The target was an Asp23/Gls24 family envelope stress response protein from Coriobacteriia.

Target sequence: MEEKLNVDGLTIAPGVVETILSLAISQIDGVAIIGAPRMSEGVISAFNKRHASQGIIVTAEEEKITVEVHVQVYYGFRLPEVAAQIRSTTADALKSQVGVDVAAVNVFIDAIQFME

Starting binder: DDEEIIEEILDVDFEESLQRLEQLIEEEGERKSEEERRRKQLILEYLRENANDEDFSEEEGKHILRKVLKAILQ

Folding the sequences together gives this model.
Amino acid sequence: MEEKLNVDGLTIAPGVVETILSLAISQIDGVAIIGAPRMSEGVISAFNKRHASQGIIVTAEEEKITVEVHVQVYYGFRLPEVAAQIRSTTADALKSQVGVDVAAVNVFIDAIQFME
Amino acid sequence: DDEEIIEEILDVDFEESLQRLEQLIEEEGERKSEEERRRKQLILEYLRENANDEDFSEEEGKHILRKVLKAILQ
């Protein structure tokens, strides 16, 4: 059962927002991978399987949009700085490309990658 | 089962969590490759350095510690 985002009278097709955010976040220095952790939890519930595979989960509740971002970050970058850039990039992309304000962006750093 | 052990080990503040994992890595001995052990040690030191930043999220840091601890217990 697919659910579209409806905020301020806008209806957005599933996956469009996640794709926009994925492209924007991938440009941030220090972000190595945007995506679901490697079978880290063993079993992904069917409820979240579609969103978890993209590493970005967008929810709209009571006209508040919350975004969860799962990333892997390269060793050596300042984590608070990378997380802040992810939050600002997410908020800016939603505002400029989707036309919505975000209430919160929750960043999950699932792994530290070593550059070879 | 491993999840309960992980949460019990990390049910302390962030600096104590780092100290516990540093100790566990030293106790691995030659069971794990030297490269694997060094990478885990580097991650812990990196997190300690990041924890000095006032904007550092301990929740984000502990998320990473859970992954490191999982690798130690394997």

All structures and effects on binding here were computed, not measured, and may be mistaken.

The first candidate made the binder changes Glu35→Arg, Tyr46→Met, Asn50→Gln and Ile64→Leu. Tyr46 had covered target residues Tyr75, Gly76, Phe77, Leu79 and Ile112 (every residue named from 75 upward is the target's, and the rest are the binder's). Asn50 had met Leu79 and Pro80, Ile64 had met Ile109 and Ile112, and Glu35 had no steady partner. Predicted affinity rose, and this became the reference, the design on which further changes were built. Met46 kept Tyr75, Leu79 and Ile112, Leu64 settled against Ala111 and Ile112, and Arg35 grazed Glu116. The longer Gln50 hydrogen-bonded to the backbones of Leu79 and Phe77, taking over the Phe77 bond from Tyr46. That may have helped, though no change was tested alone.

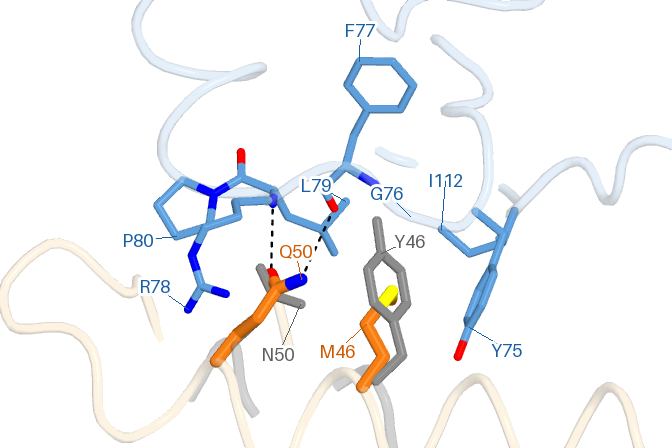
Tyr46→Met and Asn50→Gln near target Tyr75, Phe77, Leu79 and Ile112, with old side chains gray, new ones orange and target residues blue. In every panel, a dashed line is a polar contact in that particular model; the text follows the consensus of the predictions, so the two can differ.

Next came Glu36→Gln, Met46→Ala, Gly61→Ile and Lys67→Ala. Only Met46, on its hydrophobic patch, and Lys67, against Asp110, had steadily touched the target. The candidate scored far below the reference. Ala46 just reached Tyr75 and Ala67 just reached Asp110, suggesting that methyl groups were too short to cover these surfaces.

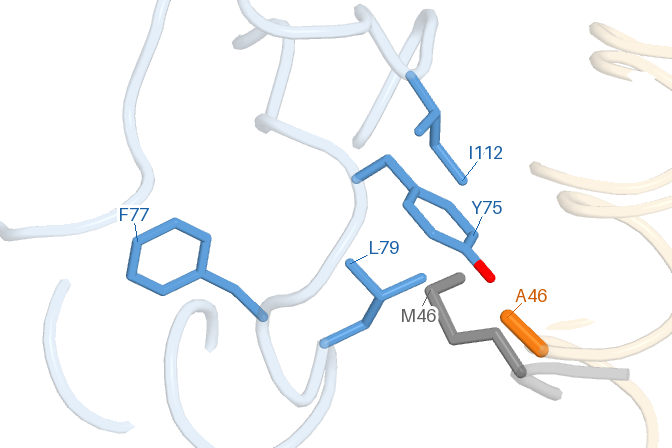
Met46→Ala beside target Tyr75, Phe77, Leu79 and Ile112.

Asp55→Phe and Glu60→Gly replaced a loop residue resting on Pro80 and the salt-bridge partner of Arg87. Binding was predicted to be much worse. Phe55 reached Pro80, Ala83 and Ile109, but Gly60 only brushed Val107. Losing the charge pair and putting flexible glycine in a helix may have outweighed the added hydrophobic contact.

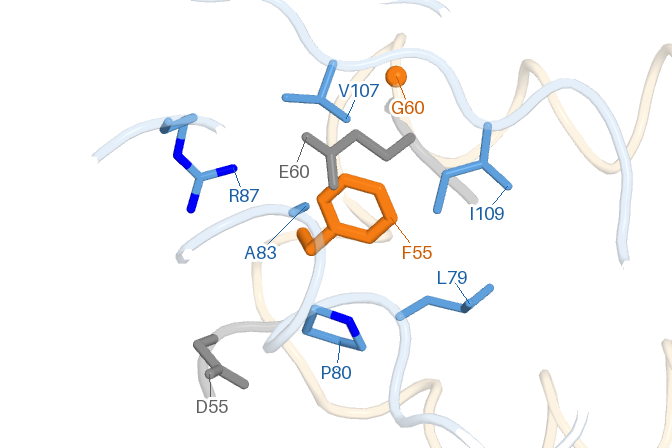
Asp55→Phe and Glu60→Gly near target Pro80, Ala83, Arg87 and Ile109, with the old binder laid onto the new pose.

Leu18→Ile and Ala71→Met altered positions with no steady target contact. The ranking stayed about level, so the reference was kept. Neither new side chain engaged the target, which probably explained the indifference.

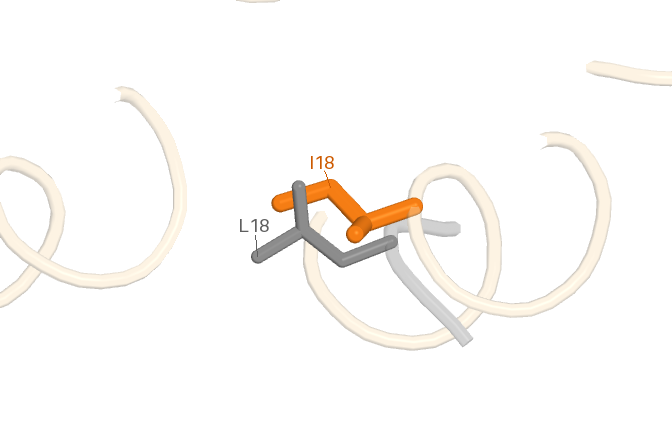
Leu18→Ile, with no target residue close enough to draw.

Phe56→His, Glu60→Met, Leu64→Gln and Lys67→Ile followed. Phe56 had leaned on Pro80, while along the fourth helix Glu60 had paired with Arg87, Leu64 had met Ala111 and Ile112, and Lys67 had touched Asp110. Predicted affinity fell sharply. The binder shifted, with Met60 against Leu79 and Gln64 hydrogen-bonding to the Ile109 backbone, while His63 lost its bond to Asp110. The new contacts apparently could not replace the salt bridge and the leucine's hydrophobic fit.

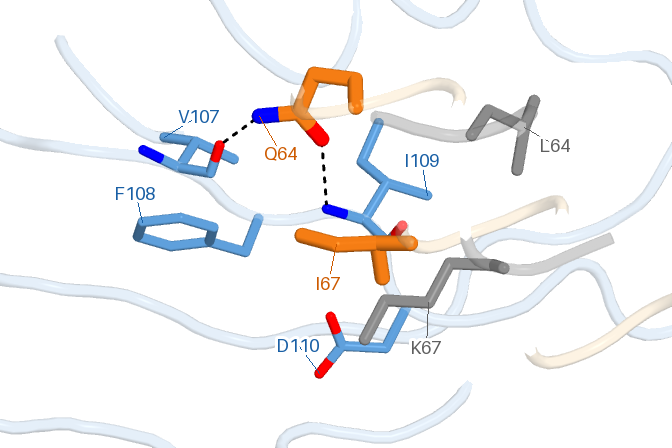
Leu64→Gln and Lys67→Ile near target Phe108, Ile109 and Asp110, with the old binder laid onto the new pose.

In the third helix, Leu42→Glu and Leu47→Val replaced one leucine lying against Tyr75 and Phe114 and another that skimmed Leu79. Predicted binding was essentially unchanged, and the pair was not adopted. Val47 lost touch with the target and the Arg39 salt bridge to Glu116 disappeared, but Glu42 still met both rings, perhaps through its methylene groups.

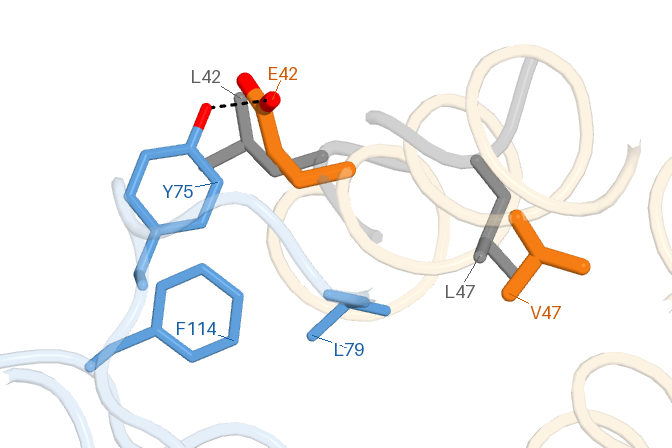
Leu42→Glu and Leu47→Val beside target Tyr75, Leu79 and Phe114.

Another candidate combined Ile43→Leu, Leu47→Met, Asp53→Asn and Asp55→Thr. Ile43 had contacted Ile112 and Phe114, Leu47 had grazed Leu79, Asp53 had paired with Arg78, and Asp55 had touched Pro80. It ranked far lower. Leu43 and Thr55 kept their partners, but the Arg78 salt bridge went and Gln50 lost its hydrogen bonds to the target backbone. Those polar losses were a plausible cause, despite wider contact by Phe56.

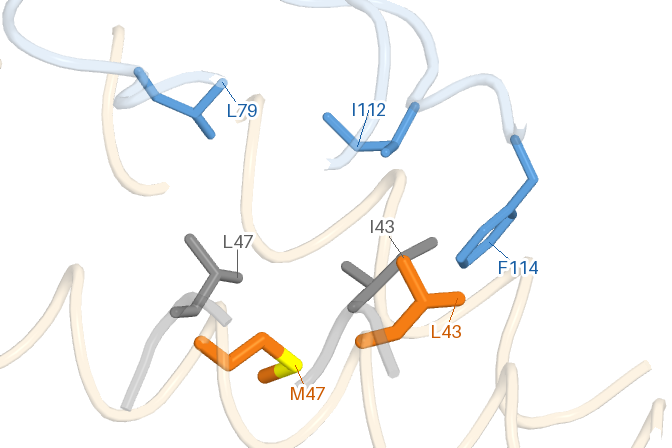
Ile43→Leu and Leu47→Met beside target Leu79, Ile112 and Phe114.

Glu60→Gln and Leu64→Asp changed the partner of Arg87 and the leucine against Ala111 and Ile112. Together they were predicted to impair binding severely. No reliable bound arrangement emerged, so new contacts could not be read. Burying a carboxylate against nonpolar residues was probably costly, as was neutralizing the salt bridge.

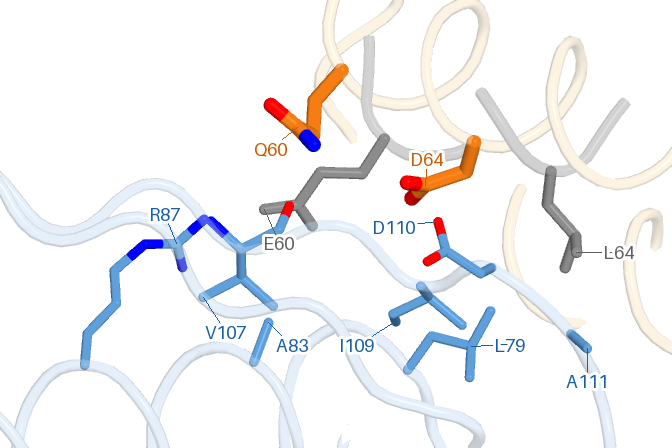
Leu64→Asp and Glu60→Gln overlaid on the reference pose, near target Arg87, Ile109 and Ala111.

Arg39→Val and Leu64→Lys replaced an arginine that lay on Phe114 and paired with Glu116, along with that same leucine. This candidate scored far below the reference and could not be placed with confidence. Positive charge seemed no more welcome at 64 than negative, although shortening residue 39 may have contributed.

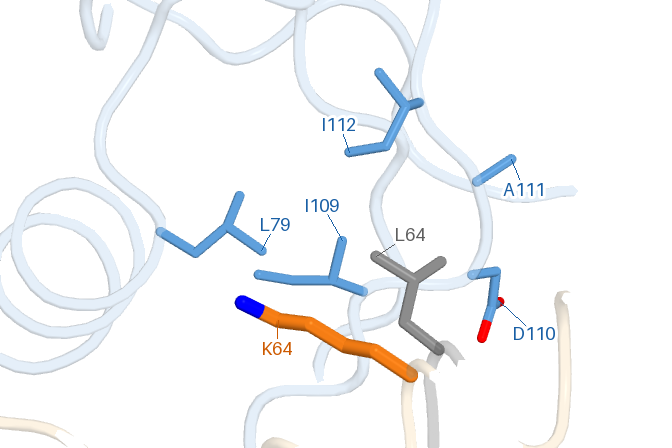
Leu64→Lys overlaid on the reference pose, near target Ile109, Ala111 and Ile112.

Ile6→Val, Met46→Ala, Asp53→Pro and Lys70→Arg came together. Met46 had covered Tyr75, Leu79 and Ile112, Asp53 had paired with Arg78, and the others had no steady partners. Predicted affinity dropped steeply, and the pose was uncertain. Alanine at 46 was again a suspect, though proline could also have distorted the loop.

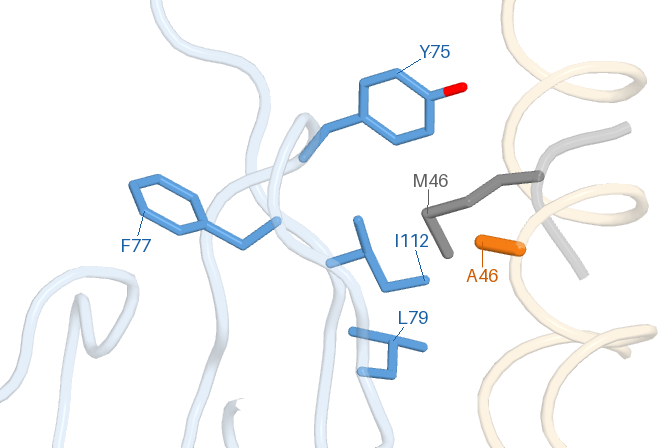
Met46→Ala with target Tyr75, Phe77, Leu79 and Ile112.

Leu42→Asp and Phe56→Tyr altered the leucine against Tyr75 and Phe114 and the ring on Pro80. The candidate was predicted to bind worse. Asp42 kept both aromatic neighbors, while Tyr56 hardly reached Pro80. The looser ring contact may have mattered, and aspartate also holds its charge on a shorter stem than the glutamate tolerated earlier.

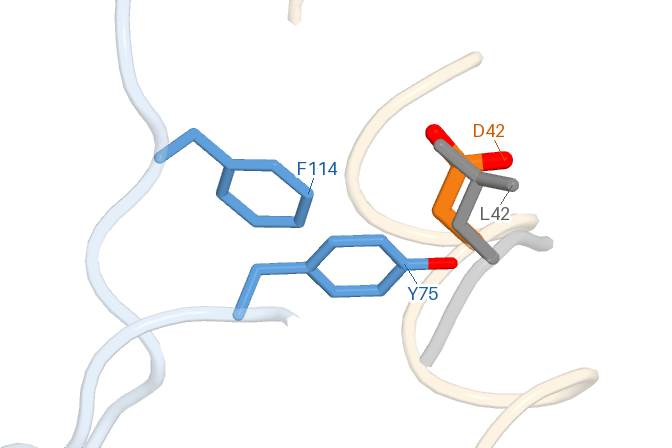
Leu42→Asp beside target Tyr75 and Phe114.

Arg39→Tyr, Gln50→Ile, His63→Phe and Leu64→Lys all lay in the interface. Arg39 had paired with Glu116, Gln50 had bonded to the target backbone, His63 had met Phe108 and Asp110, and Leu64 had met Ala111 and Ile112. The result ranked far lower, with no dependable pose. Lysine at 64 and the removal of hydrogen-bonding groups at 50 and 63 were both likely liabilities.

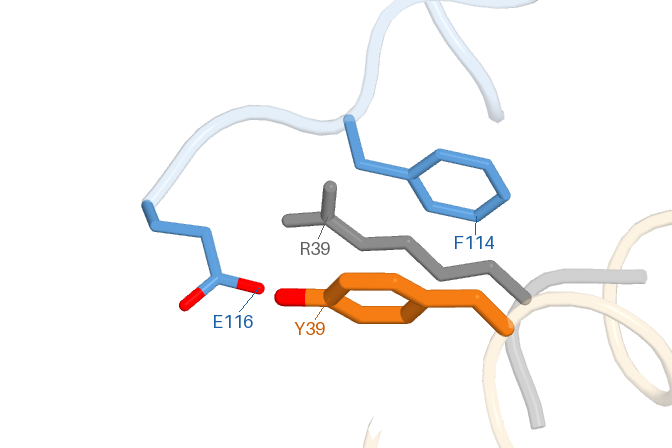
Arg39→Tyr overlaid on the reference pose, near target Phe114 and Glu116.

Arg39→Met and Lys67→Leu exchanged basic residues, one at Phe114 and Glu116 and the other at Asp110, for hydrophobic ones. Predicted binding was far weaker, and the binder's placement was unresolved. Positive charge near these acidic residues may have been useful. The Glu116 salt bridge alone was an unlikely explanation, since it had vanished earlier without penalty.

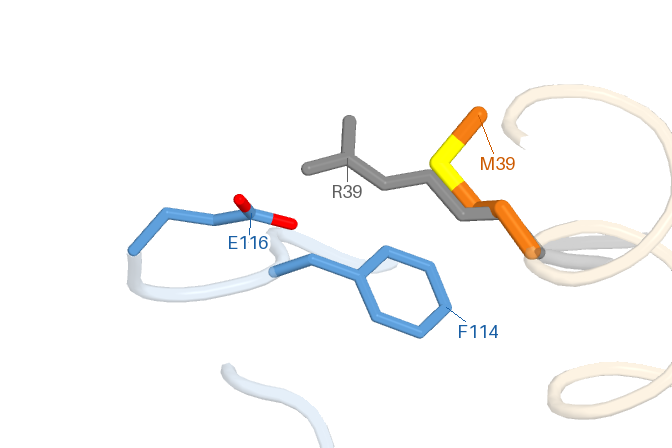
Arg39→Met overlaid on the reference pose, near target Phe114 and Glu116.

Gln41→Lys, Met46→Gln, Glu59→Ala and Lys67→Val revisited the methionine on Tyr75, Leu79 and Ile112 and the lysine at Asp110; positions 41 and 59 had no steady contacts. The set scored far below the reference. Val67 stayed on Asp110. Gln46 kept Tyr75 and bonded to the Phe77 backbone in place of Gln50, but left Leu79 and Ile112, suggesting that this position needed hydrophobicity as well as length.

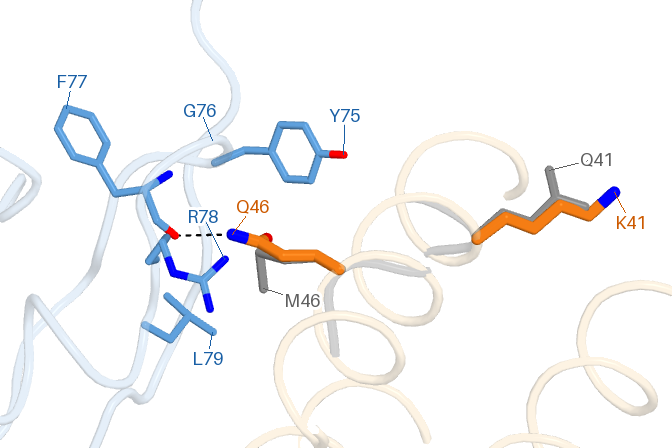
Met46→Gln and Gln41→Lys with target Tyr75, Phe77 and Leu79, the old binder laid onto the new pose.

Gln50→Met and His63→Thr replaced the side chains bonded to the Phe77 and Leu79 backbones and to Asp110, respectively. Predicted affinity fell a long way. Met50 lay against Leu79 and Ile109, and Thr63 touched Asp110 without a hydrogen bond. Glu60 gained bonds to the Val107 and Ile109 backbones, but these apparently did not compensate.

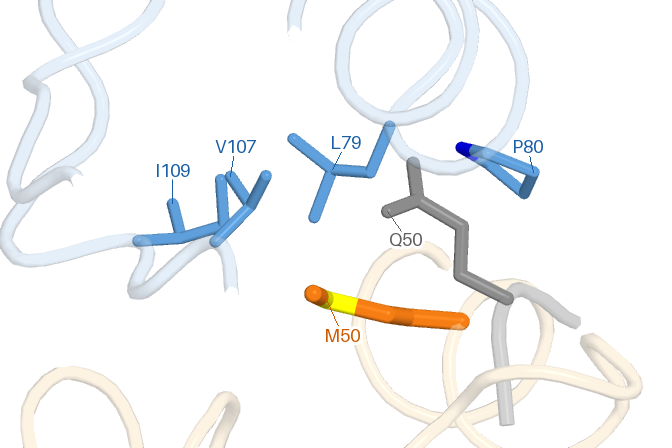
Gln50→Met near target Leu79, Pro80 and Ile109, with the old binder laid onto the new pose.

Leu47→Val and Ala51→Val changed a residue that skimmed Leu79 and a loop residue with no steady partner. The pair was predicted to improve binding and became the new reference. Neither valine steadily touched the target. Gln50 gained Pro80, and Asp55 gained Ala84 and a backbone hydrogen bond to Arg87, while the Glu116 and Arg78 salt bridges and the bond from Gln50 to Phe77 were lost. The valines may have acted indirectly, by repositioning the loop.

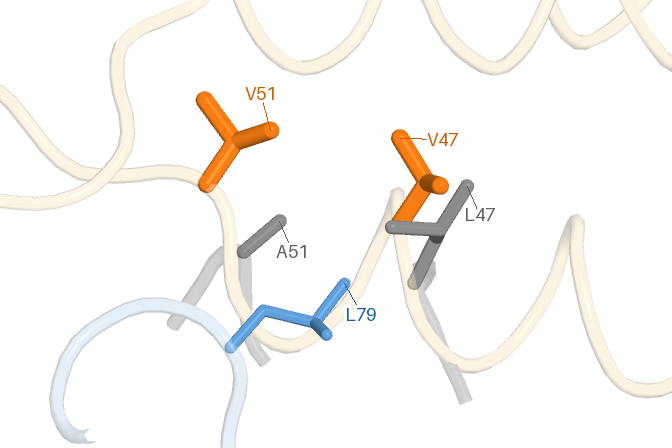
Leu47→Val and Ala51→Val with target Leu79.

On that background came Met46→Gly, Gln50→His, Glu54→Val and Leu64→Ile. Met46 had covered its hydrophobic patch, Gln50 had bonded to Leu79, Leu64 had met Ile109, Ala111 and Ile112, and Glu54 had no steady contact. The candidate ranked far lower and gave no trustworthy pose. Removing the side chain at 46 was a likely cause, consistent with the alanine candidates.

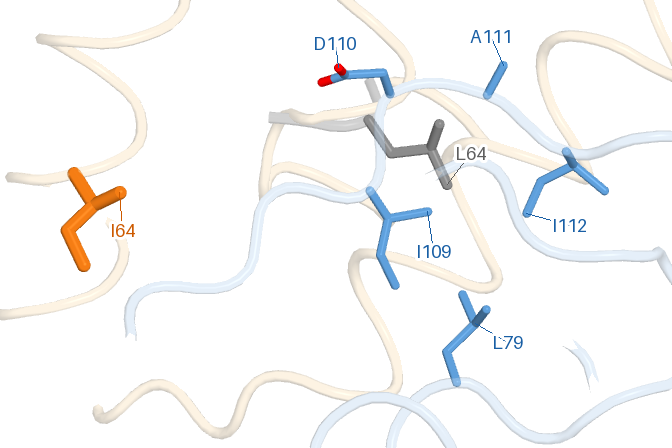
Leu64→Ile overlaid on the reference pose, near target Ile109, Ala111 and Ile112.

Glu16→Ala and Ala71→Met involved residues without steady target contacts. The candidate scored below the reference. Neither replacement engaged the target, yet Leu64 lost Ala111 and Ile112, and Asp55 lost Ala84, as other contacts formed. The contacts did not reveal why these changes rearranged the interface.

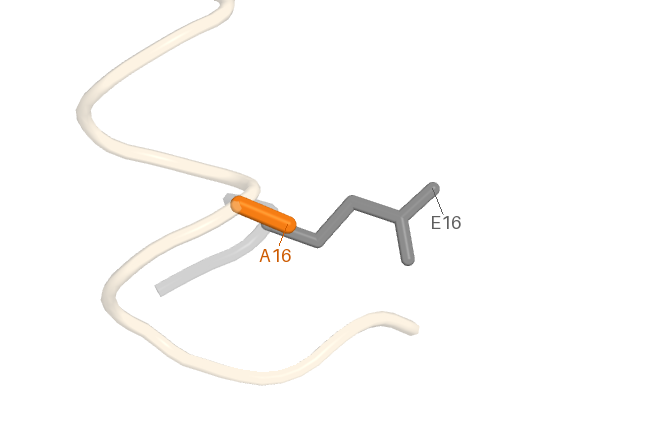
Glu16→Ala, with no target residue close enough to draw.

Asp55→Thr, Phe56→Tyr, Glu60→Gln and Leu64→Asn changed residues that together had contacted Leu79, Pro80, Ala84, Arg87, Ile109, Ala111 and Ile112. Binding was predicted to be much worse, with no credible placement. As before, a polar residue at 64 combined with an uncharged one at 60 probably weakened both hydrophobic burial and charge pairing.

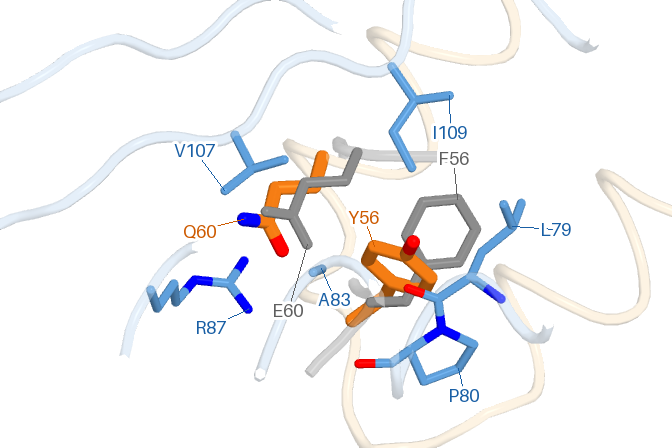
Phe56→Tyr and Glu60→Gln overlaid on the reference pose, near target Leu79, Pro80, Arg87 and Ile109.

The best design overall carried Glu35→Arg, Tyr46→Met, Leu47→Val, Asn50→Gln, Ala51→Val and Ile64→Leu. It ranked far above the starting binder, with a confidently predicted interface.

Final binder: DDEEIIEEILDVDFEESLQRLEQLIEEEGERKSERERRRKQLILEMVREQVNDEDFSEEEGKHLLRKVLKAILQ

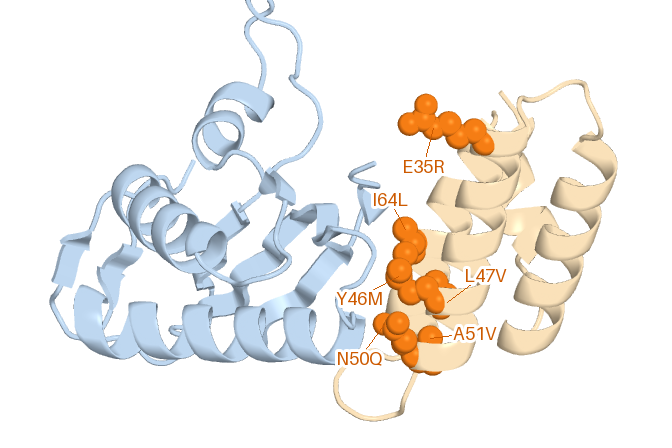
The final complex, with the target pale blue, the binder pale orange and side chains that differ from the start as orange spheres.

The predictions favored a binder that covered the target's hydrophobic surface: Met46 on Tyr75, Leu79 and Ile112, Leu64 on Ile109, Ala111 and Ile112, Phe56 on Leu79, Pro80 and Ile109, and Leu42 and Ile43 by Phe114. Around these they favored polar partners, with Gln50 bonded to the Leu79 backbone, Glu60 and the Asp55 backbone to Arg87, and His63 to Asp110. Basic residues at 39 and 67 and the valine pair at 47 and 51 completed the preferred pattern.

They disfavored alanine, glycine or glutamine at 46, polar or charged residues at 64, nonpolar ones at 50, and loss of the charges at 39, 60 and 67. Because every candidate combined changes, each of these preferences remained an inference.